Interviewer: The target is a DUF3303 domain-containing protein from Saprospirales: MPTYLIIEHFRAGKVRELYRRFDERGRMLPPGLHYLDSWINESVTTCYQLMESDSREALEEWMDHWKDLVDFEVVPVISSARAREKALGGAAKK

The starting binder is an antibody Fv, numbered sequentially along each chain: VH: EVKLDETGGGLVQPGRPMKLSCVASGFNSSRAWMNWVRQSPEKGLEWVAQILTKDLKYETYYSDSVKGRFTISRDDSKSSVYLQMNNLRAEDMGIYYCTSERIYRNYWGQGTLVTVSA VL: DVVMTQTPLSLPVSLGDQASISCRSSQSYTDNNGFSYLHWYLQKPGQSPKLLIYKVSNLFSGVPDRFSGSGSGTDFTLKISRVEAEDLGVYFCSQDLYRPYTFGGGTKLEIK

Predicted structure:
Amino acid sequence: MPTYLIIEHFRAGKVRELYRRFDERGRMLPPGLHYLDSWINESVTTCYQLMESDSREALEEWMDHWKDLVDFEVVPVISSARAREKALGGAAKK
Amino acid sequence: EVKLDETGGGLVQPGRPMKLSCVASGFNSSRAWMNWVRQSPEKGLEWVAQILTKDLKYETYYSDSVKGRFTISRDDSKSSVYLQMNNLRAEDMGIYYCTSERIYRNYWGQGTLVTVSA
Amino acid sequence: DVVMTQTPLSLPVSLGDQASISCRSSQSYTDNNGFSYLHWYLQKPGQSPKLLIYKVSNLFSGVPDRFSGSGSGTDFTLKISRVEAEDLGVYFCSQDLYRPYTFGGGTKLEIK
Repeated sequence: MPTYLIIEHFRAGKVRELYRRFDERGRMLPPGLHYLDSWINESVTTCYQLMESDSREALEEWMDHWKDLVDFEVVPVISSARAREKALGGAAKK
Repeated sequence: EVKLDETGGGLVQPGRPMKLSCVASGFNSSRAWMNWVRQSPEKGLEWVAQILTKDLKYETYYSDSVKGRFTISRDDSKSSVYLQMNNLRAEDMGIYYCTSERIYRNYWGQGTLVTVSA
Repeated sequence: DVVMTQTPLSLPVSLGDQASISCRSSQSYTDNNGFSYLHWYLQKPGQSPKLLIYKVSNLFSGVPDRFSGSGSGTDFTLKISRVEAEDLGVYFCSQDLYRPYTFGGGTKLEIK
């Protein structure tokens, strides 16, 4: 299942509204999108969130629930172990 | 093919009501935020109203110029969005577009003309 | 409300000319990472507005590469490197970061 690091930039002045919506409605994850973990910088302007999904559509459906409060960067990622395998000599897996 | 098809426009006298309809096809409109935008020669393009998805409790927003007079609604089982316009004024005249809004993409219908004349 | 001011209101050109259209917002809506929700539309006579460029500089599908967008902060520009007859019409900028969503007054690109 593909893994994504989602970088969430909270829109200026919207962080309180974001947490109110979260408290009222949760994450609003559609089927097939899985939350793994997240971290927020100390000034509470940016969230780094790790997610898994087979579908870019599920990810975009989730982002739609927050697009008035958050600007997104979507970074496909792999584990360090997988990156090592890819980088070391002729062993590109398909 | 994505399509938004507005109907219900026409001639109306000031102070009277009118209801516009928009039918979506070619995409899942139940996942989209839906808007009405109007266009007149005097004011250009103006955002009028918005309705969010079921997951966001169908929350609605209105421009100040229509708040209290217009009501946006949707029926996802019919892939439809509506605009109930009460107490119409000359300043409400124009072409009304239904738009759908997703992250990174939006779609516009062809519009329906509303003429307000005494 | 974010006011979007377009200049010029009318831009007469000859086919093959370069054209440049400006849009200025009354406040910055670029967020913490420079993302901007400024879009450009073209409206041809008798048609609805059609998306041309989204988020300042990204060409929408099917839009020719003679179109380009740039800008940041409060100042944004649409350029056409070589105007063709199919490019004539009214250009609008818009923002959809803050409600109410707002549009520029339009720039009519027309033949001299």

What does the site look like?

Designer: Every structure and binding effect here is predicted by computation, and none is measured. The VH loops meet an acidic, largely helical stretch of the target, where E57, E60, E61, D64 and D68 lie among M63, H65 and K67. CDR-H2 also reaches target R21, R25 and M28. VL faces target H9, D71 and E73 in strands, and R11 in a loop. Each variant is compared with the template, the best design so far.

Interviewer: What does VH W33D do in CDR-H1?

Designer: It ranks far lower. The tryptophan rests against target K67 and D68, and the variant has no reliable pose. Aspartate probably suffers twice, removing a broad packing surface and bringing negative charge near D68.

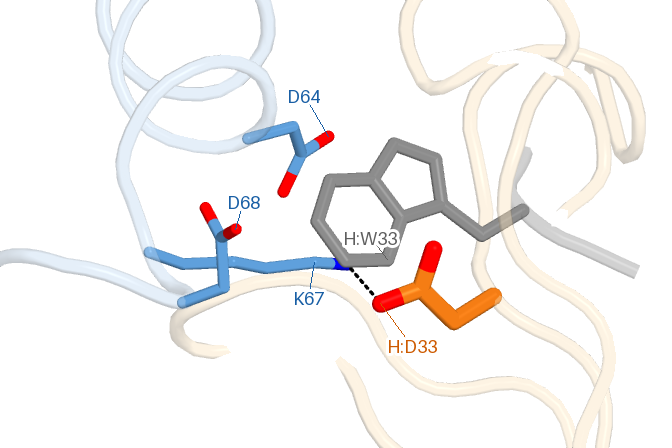
VH W33D beside target D64, K67 and D68, with the old side chain gray, the new one orange and target residues blue. Dashes in these pictures mark polar contacts in a single prediction; the discussion ignores those that don't recur across predictions.

Interviewer: How about VH D55Y and L56Y in CDR-H2, with VH I103R in CDR-H3?

Designer: That variant ranks lower. In the template, VH I103 nestles among target E60, M63, D64, K67 and F72, while VH D55 and L56 both touch target H65. Arginine may fit poorly where isoleucine packs, but the new pose is uncertain and no substitution is isolated.

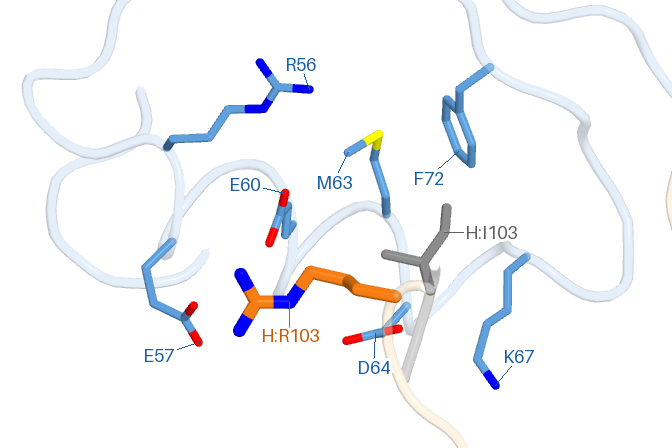
VH I103R overlaid on the template's pose, near target E60, M63, D64, K67 and F72.

Interviewer: And VH L56Q with VL D31N and F35H in CDR-L1?

Designer: It also ranks lower. VH L56 normally lies against target R21, M28 and H65, and VL F35 covers target H9, D71 and E73. More polar replacements may weaken both patches, though the variant cannot be placed well enough to tell.

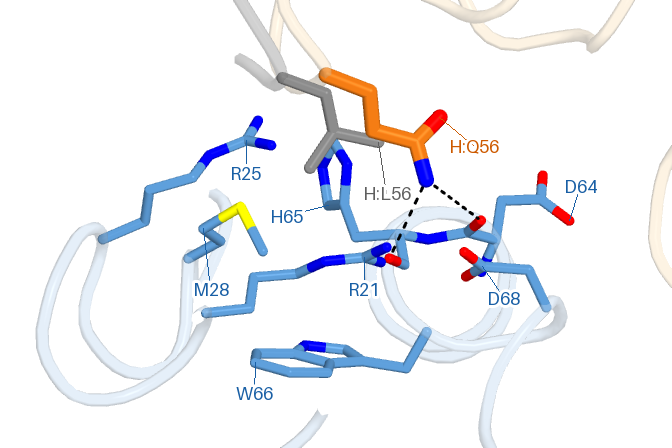
VH L56Q among target R21, R25, M28 and H65.

Interviewer: What about VH L56D and Y104I with VL L97D?

Designer: Together they rank far lower. Three packing residues change, including VH Y104 against target M63 and VL L97 against target R11. There is no dependable pose, but burying aspartates in place of leucines may be costly even with target arginines nearby.

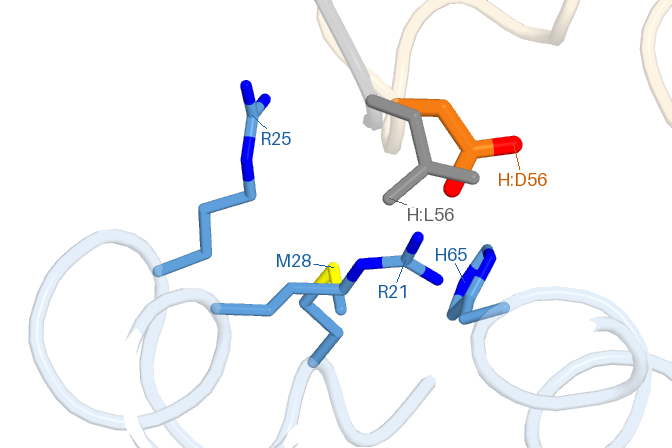
VH L56D overlaid on the template's pose, with target R21, R25, M28 and H65.

Interviewer: Where do VH W33E and D55T with VL N33Q land?

Designer: Far lower than the template. VH D55 and VL N33 originally hydrogen-bond to target H65 and H9, respectively, and their replacements' contacts are unresolved. Again an acid replaces VH W33, which makes that substitution a plausible suspect.

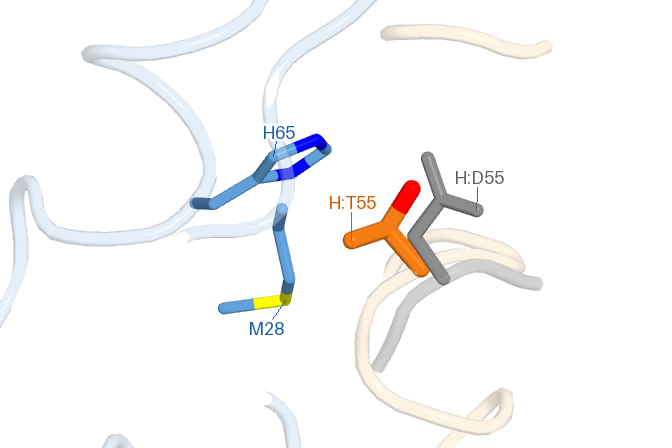
VH D55T overlaid on the template's pose, beside target M28 and H65.

Interviewer: What happens with VH R102K in CDR-H3?

Designer: It ranks about level, so the template stays. Arginine forms salt bridges with target E57 and D64, while lysine keeps only the bridge and packing with D64. VH E101 also trades its salt bridge with target K67 for a backbone hydrogen bond. A positive charge reaching D64 seems sufficient here.

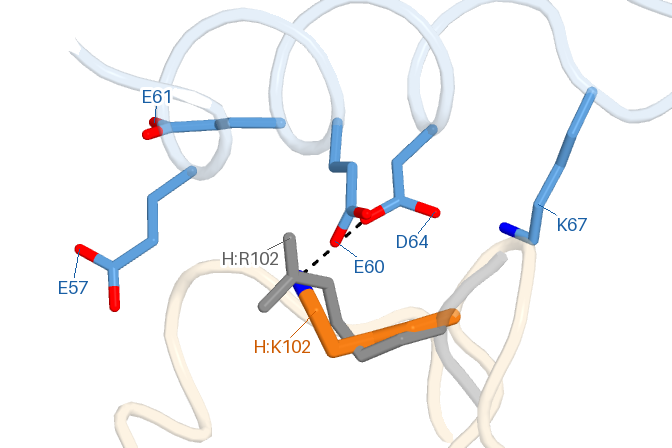
VH R102K with target E57, D64 and K67.

Interviewer: And VH Y104F with VL N32G?

Designer: The ranking hardly moves, and neither is kept. Phenylalanine preserves the packing against target M63 and also meets E60, suggesting that the hydroxyl is dispensable. VL N32 only grazes target F10 and T45, so glycine has little contact to lose.

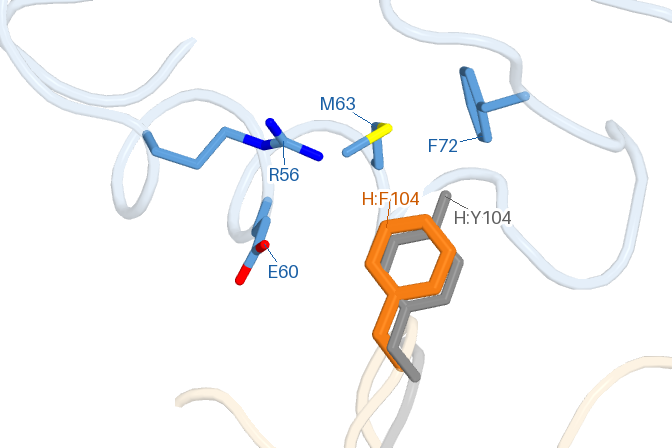
VH Y104F near target R56, E60, M63 and F72.

Interviewer: What does VL D31T do in CDR-L1?

Designer: It ranks far higher and becomes the template. The aspartate sits close to target D71, putting two negative charges together. Threonine hydrogen-bonds to D71 and fits against both it and target R11, so the likely benefit is a repulsion replaced by a favorable contact. Elsewhere, VH T53 takes over from VH D55 at target H65.

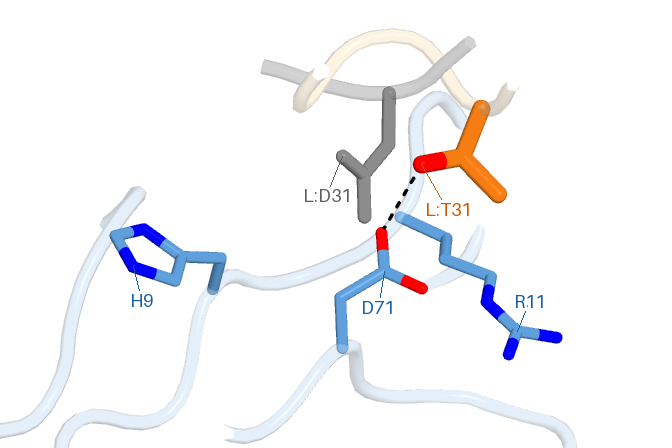
VL D31T beside target H9, R11 and D71.

Interviewer: How do VH D55P and VL Y37R fare?

Designer: They rank higher, and both carry forward. Proline lies against target M28 and H65 and removes an acid from near the acidic helix. VL R37 is harder to explain, since it loses tyrosine's hydrogen bonds to target R11 and D71 and sits near R11's positive charge. Salt bridges do appear from VH R31 to target E57 and from VL R99 to target D68, but neither substitution can be credited alone.

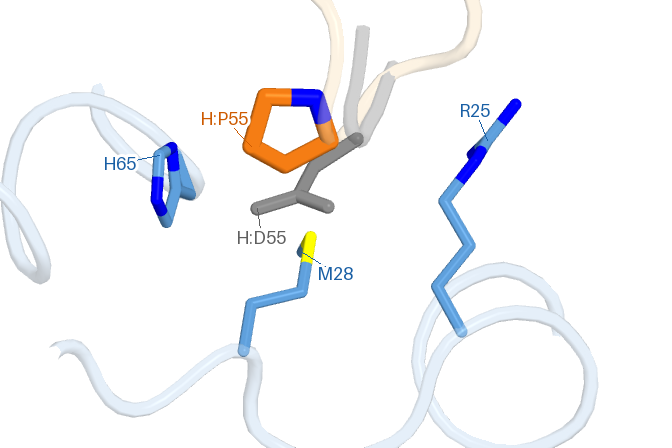
VH D55P with target R25, M28 and H65.

Interviewer: What about VH Y104W?

Designer: Tryptophan ranks lower. In this template the tyrosine touches target E60 and M63, whereas tryptophan keeps only M63. The larger ring may fit this helix less well, even though VL N33 gains contact with target H9.

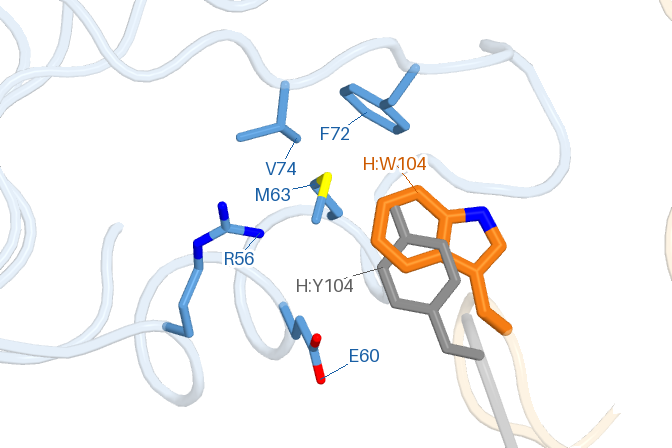
VH Y104W near target E60, M63, F72 and V74.

Interviewer: And VH R31Q with VH R102W?

Designer: That pair ranks far lower. VH Q31 hydrogen-bonds to target E61, but the salt bridges from both arginines to target E57, E61 and D64 are gone. VH W102 only brushes the surface, and neighboring VH E101 and R105 lose salt bridges too. The acidic helix appears to need positive partners.

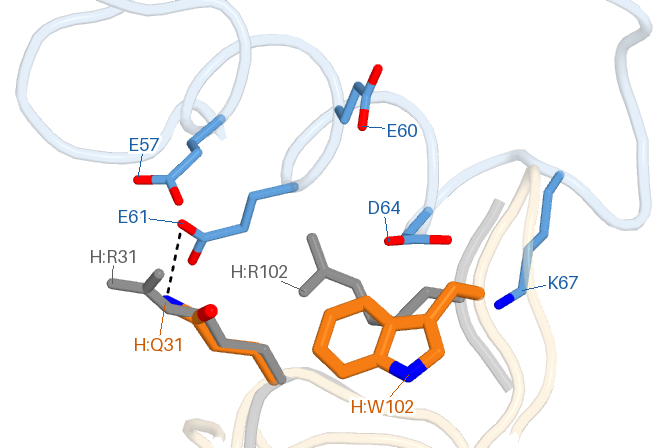
VH R102W and R31Q facing target E57, E61, D64 and K67.

Interviewer: Suppose the substitutions are VH R31K and R102G?

Designer: This too ranks far lower. VH K31 still pairs with target E61, but glycine gives up the bridges to target E57 and D64, and VH I103 loses its backbone hydrogen bond to D64. Glycine is the likelier cause, as it removes the charge and may loosen CDR-H3.

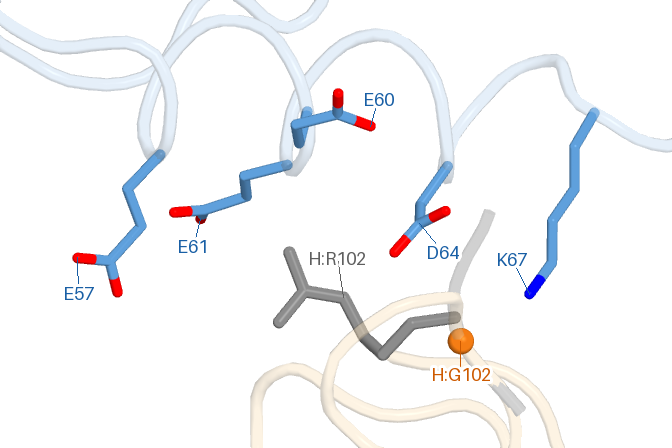
VH R102G near target E57, D64 and K67.

Interviewer: What does VH K57S do in CDR-H2?

Designer: It ranks about the same, leaving the template unchanged. Lysine scarcely reaches target R25, while serine hydrogen-bonds to it. A new hydrogen bond need not bring a net gain, perhaps because it replaces bonds to water.

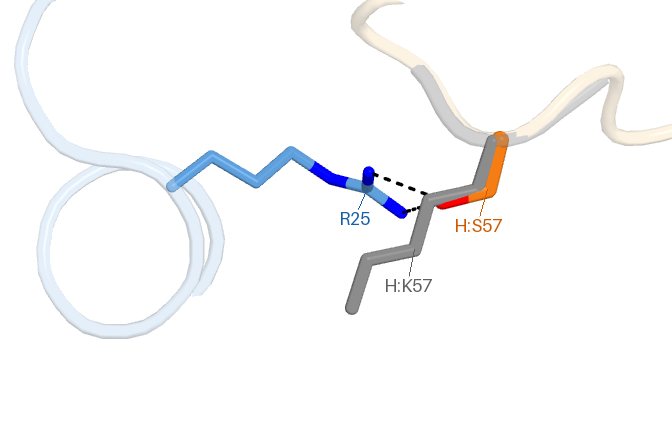
VH K57S beside target R25.

Interviewer: How about VH Y104K with VL R37Y and R99K?

Designer: The variant ranks far lower. VH K104 exchanges ring packing against target E60 and M63 for a position near the like charge of target R56. VL K99 fails to keep the bridge to target D68. The restored VL tyrosine regains hydrogen bonds to target R11 and D71, but these apparently cannot offset the losses.

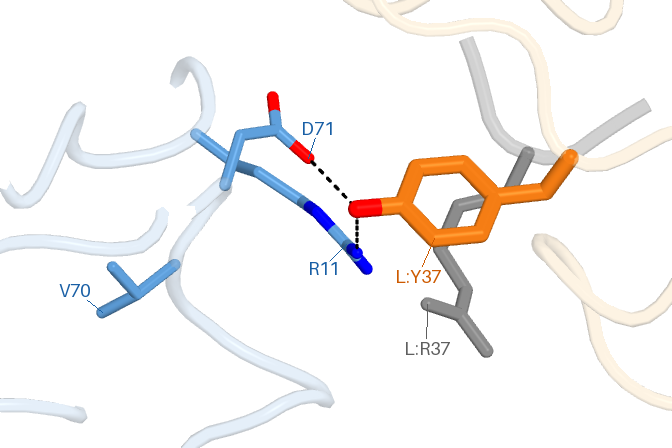
VL R37Y with target R11, V70 and D71.

Interviewer: And VH R102N and Y104F with VL F35H?

Designer: They rank far lower, with no trustworthy pose. Since VH Y104F is tolerated in an earlier variant, suspicion falls on the lost charge facing target D64 and the more polar VL ring over the target's strands.

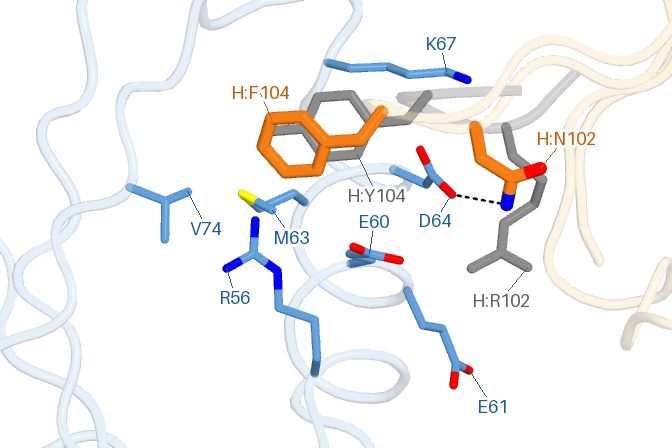
VH R102N and Y104F near target E60, M63, D64 and K67.

Interviewer: What about VH R31K and K57S with VL Y98D in CDR-L3?

Designer: This variant ranks higher and becomes the template. VL Y98 has no stable target contact, whereas aspartate forms salt bridges with target R11 and K14. VL R37 now pairs with target D71 and hydrogen-bonds to the backbone of target K67 and V70. VH K31 keeps target E61 but loses E57, and VH S57 bonds to target R25. With VH K57S neutral alone, the aspartate is a plausible driver, though it is never isolated.

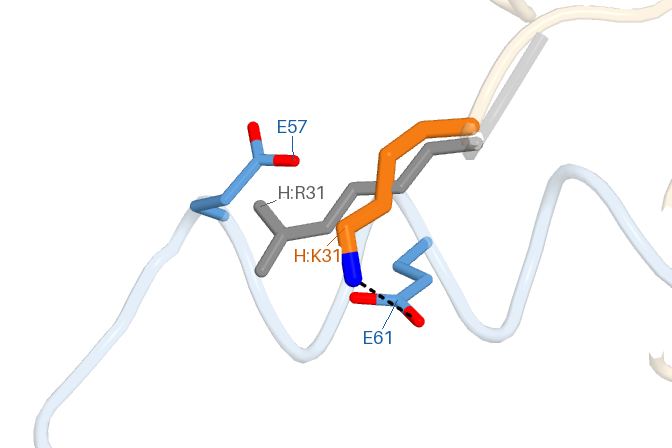
VH R31K beside target E57 and E61.

Interviewer: How does VH Y104R do with VL N32F?

Designer: It ranks lower. Arginine gains a salt bridge to target E60 but leaves M63, and phenylalanine settles against target H9 and E73. Meanwhile VL R37 loses its links to target V70 and D71. The new contacts seem worth less than those surrendered.

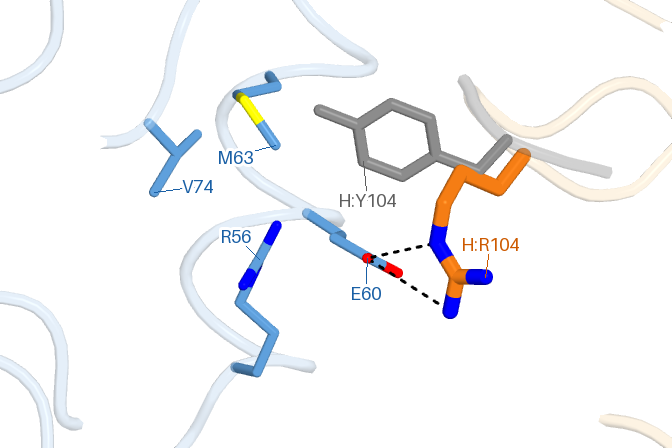
VH Y104R near target R56, E60, M63 and V74.

Interviewer: And VH K31Y with VH W33E?

Designer: The pair ranks far lower. It removes the lysine paired with target E61 and the ring lying on target K67 and D68. The new geometry is uncertain, but the result agrees with the other variants that put an acid at VH 33.

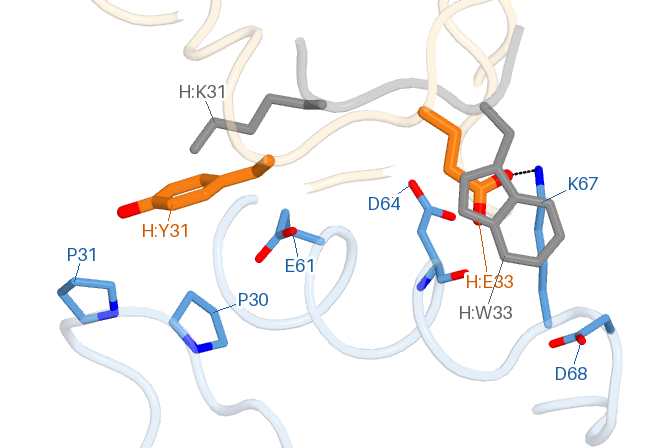
VH K31Y and W33E with target E61, D64, K67 and D68.

Interviewer: Which design is best overall?

Designer: The one carrying VH R31K, D55P and K57S with VL D31T, Y37R and Y98D. It ranks far higher than the start, and its interface is confidently predicted.

Its sequence is: VH: EVKLDETGGGLVQPGRPMKLSCVASGFNSSKAWMNWVRQSPEKGLEWVAQILTKPLSYETYYSDSVKGRFTISRDDSKSSVYLQMNNLRAEDMGIYYCTSERIYRNYWGQGTLVTVSA VL: DVVMTQTPLSLPVSLGDQASISCRSSQSYTTNNGFSRLHWYLQKPGQSPKLLIYKVSNLFSGVPDRFSGSGSGTDFTLKISRVEAEDLGVYFCSQDLDRPYTFGGGTKLEIK

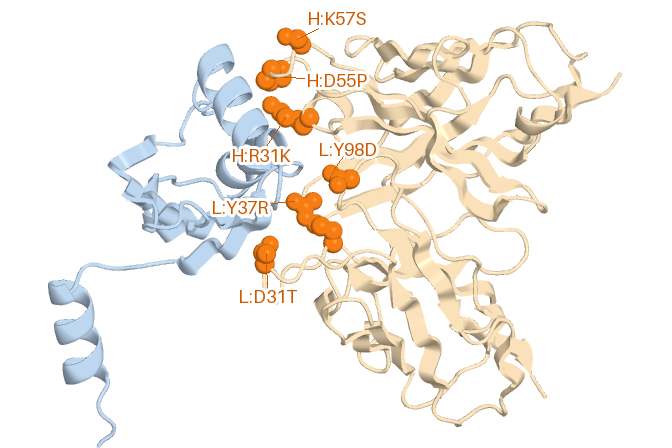
The whole final complex, with the target pale blue, the binder pale orange and side chains that differ from the start as orange spheres.

Interviewer: So what does this target want from a binder?

Designer: The predictions favor positive side chains along the acidic stretch: VH 31 facing target E61, VH 102 facing D64, VH R105 facing E57 and E60, and VL R99 facing D68. Lysine appears acceptable at VH 31 and 102. They also favor keeping the hydrophobic packing of VH W33, L56 and I103 and VL F35, with tyrosine or phenylalanine at VH 104 against target M63, although much of that evidence comes from combined substitutions.

Near target D71, a small neutral hydrogen-bonding residue at VL 31 is preferred to aspartate. The best design also has an acid at VL 98 facing target R11 and K14, arginine at VL 37 reaching target D71, and proline at VH 55 against target H65.

The predictions disfavor acids at VL 31 or VH 33, losing the positive charge at VH 102, and putting a larger ring or a positive side chain at VH 104.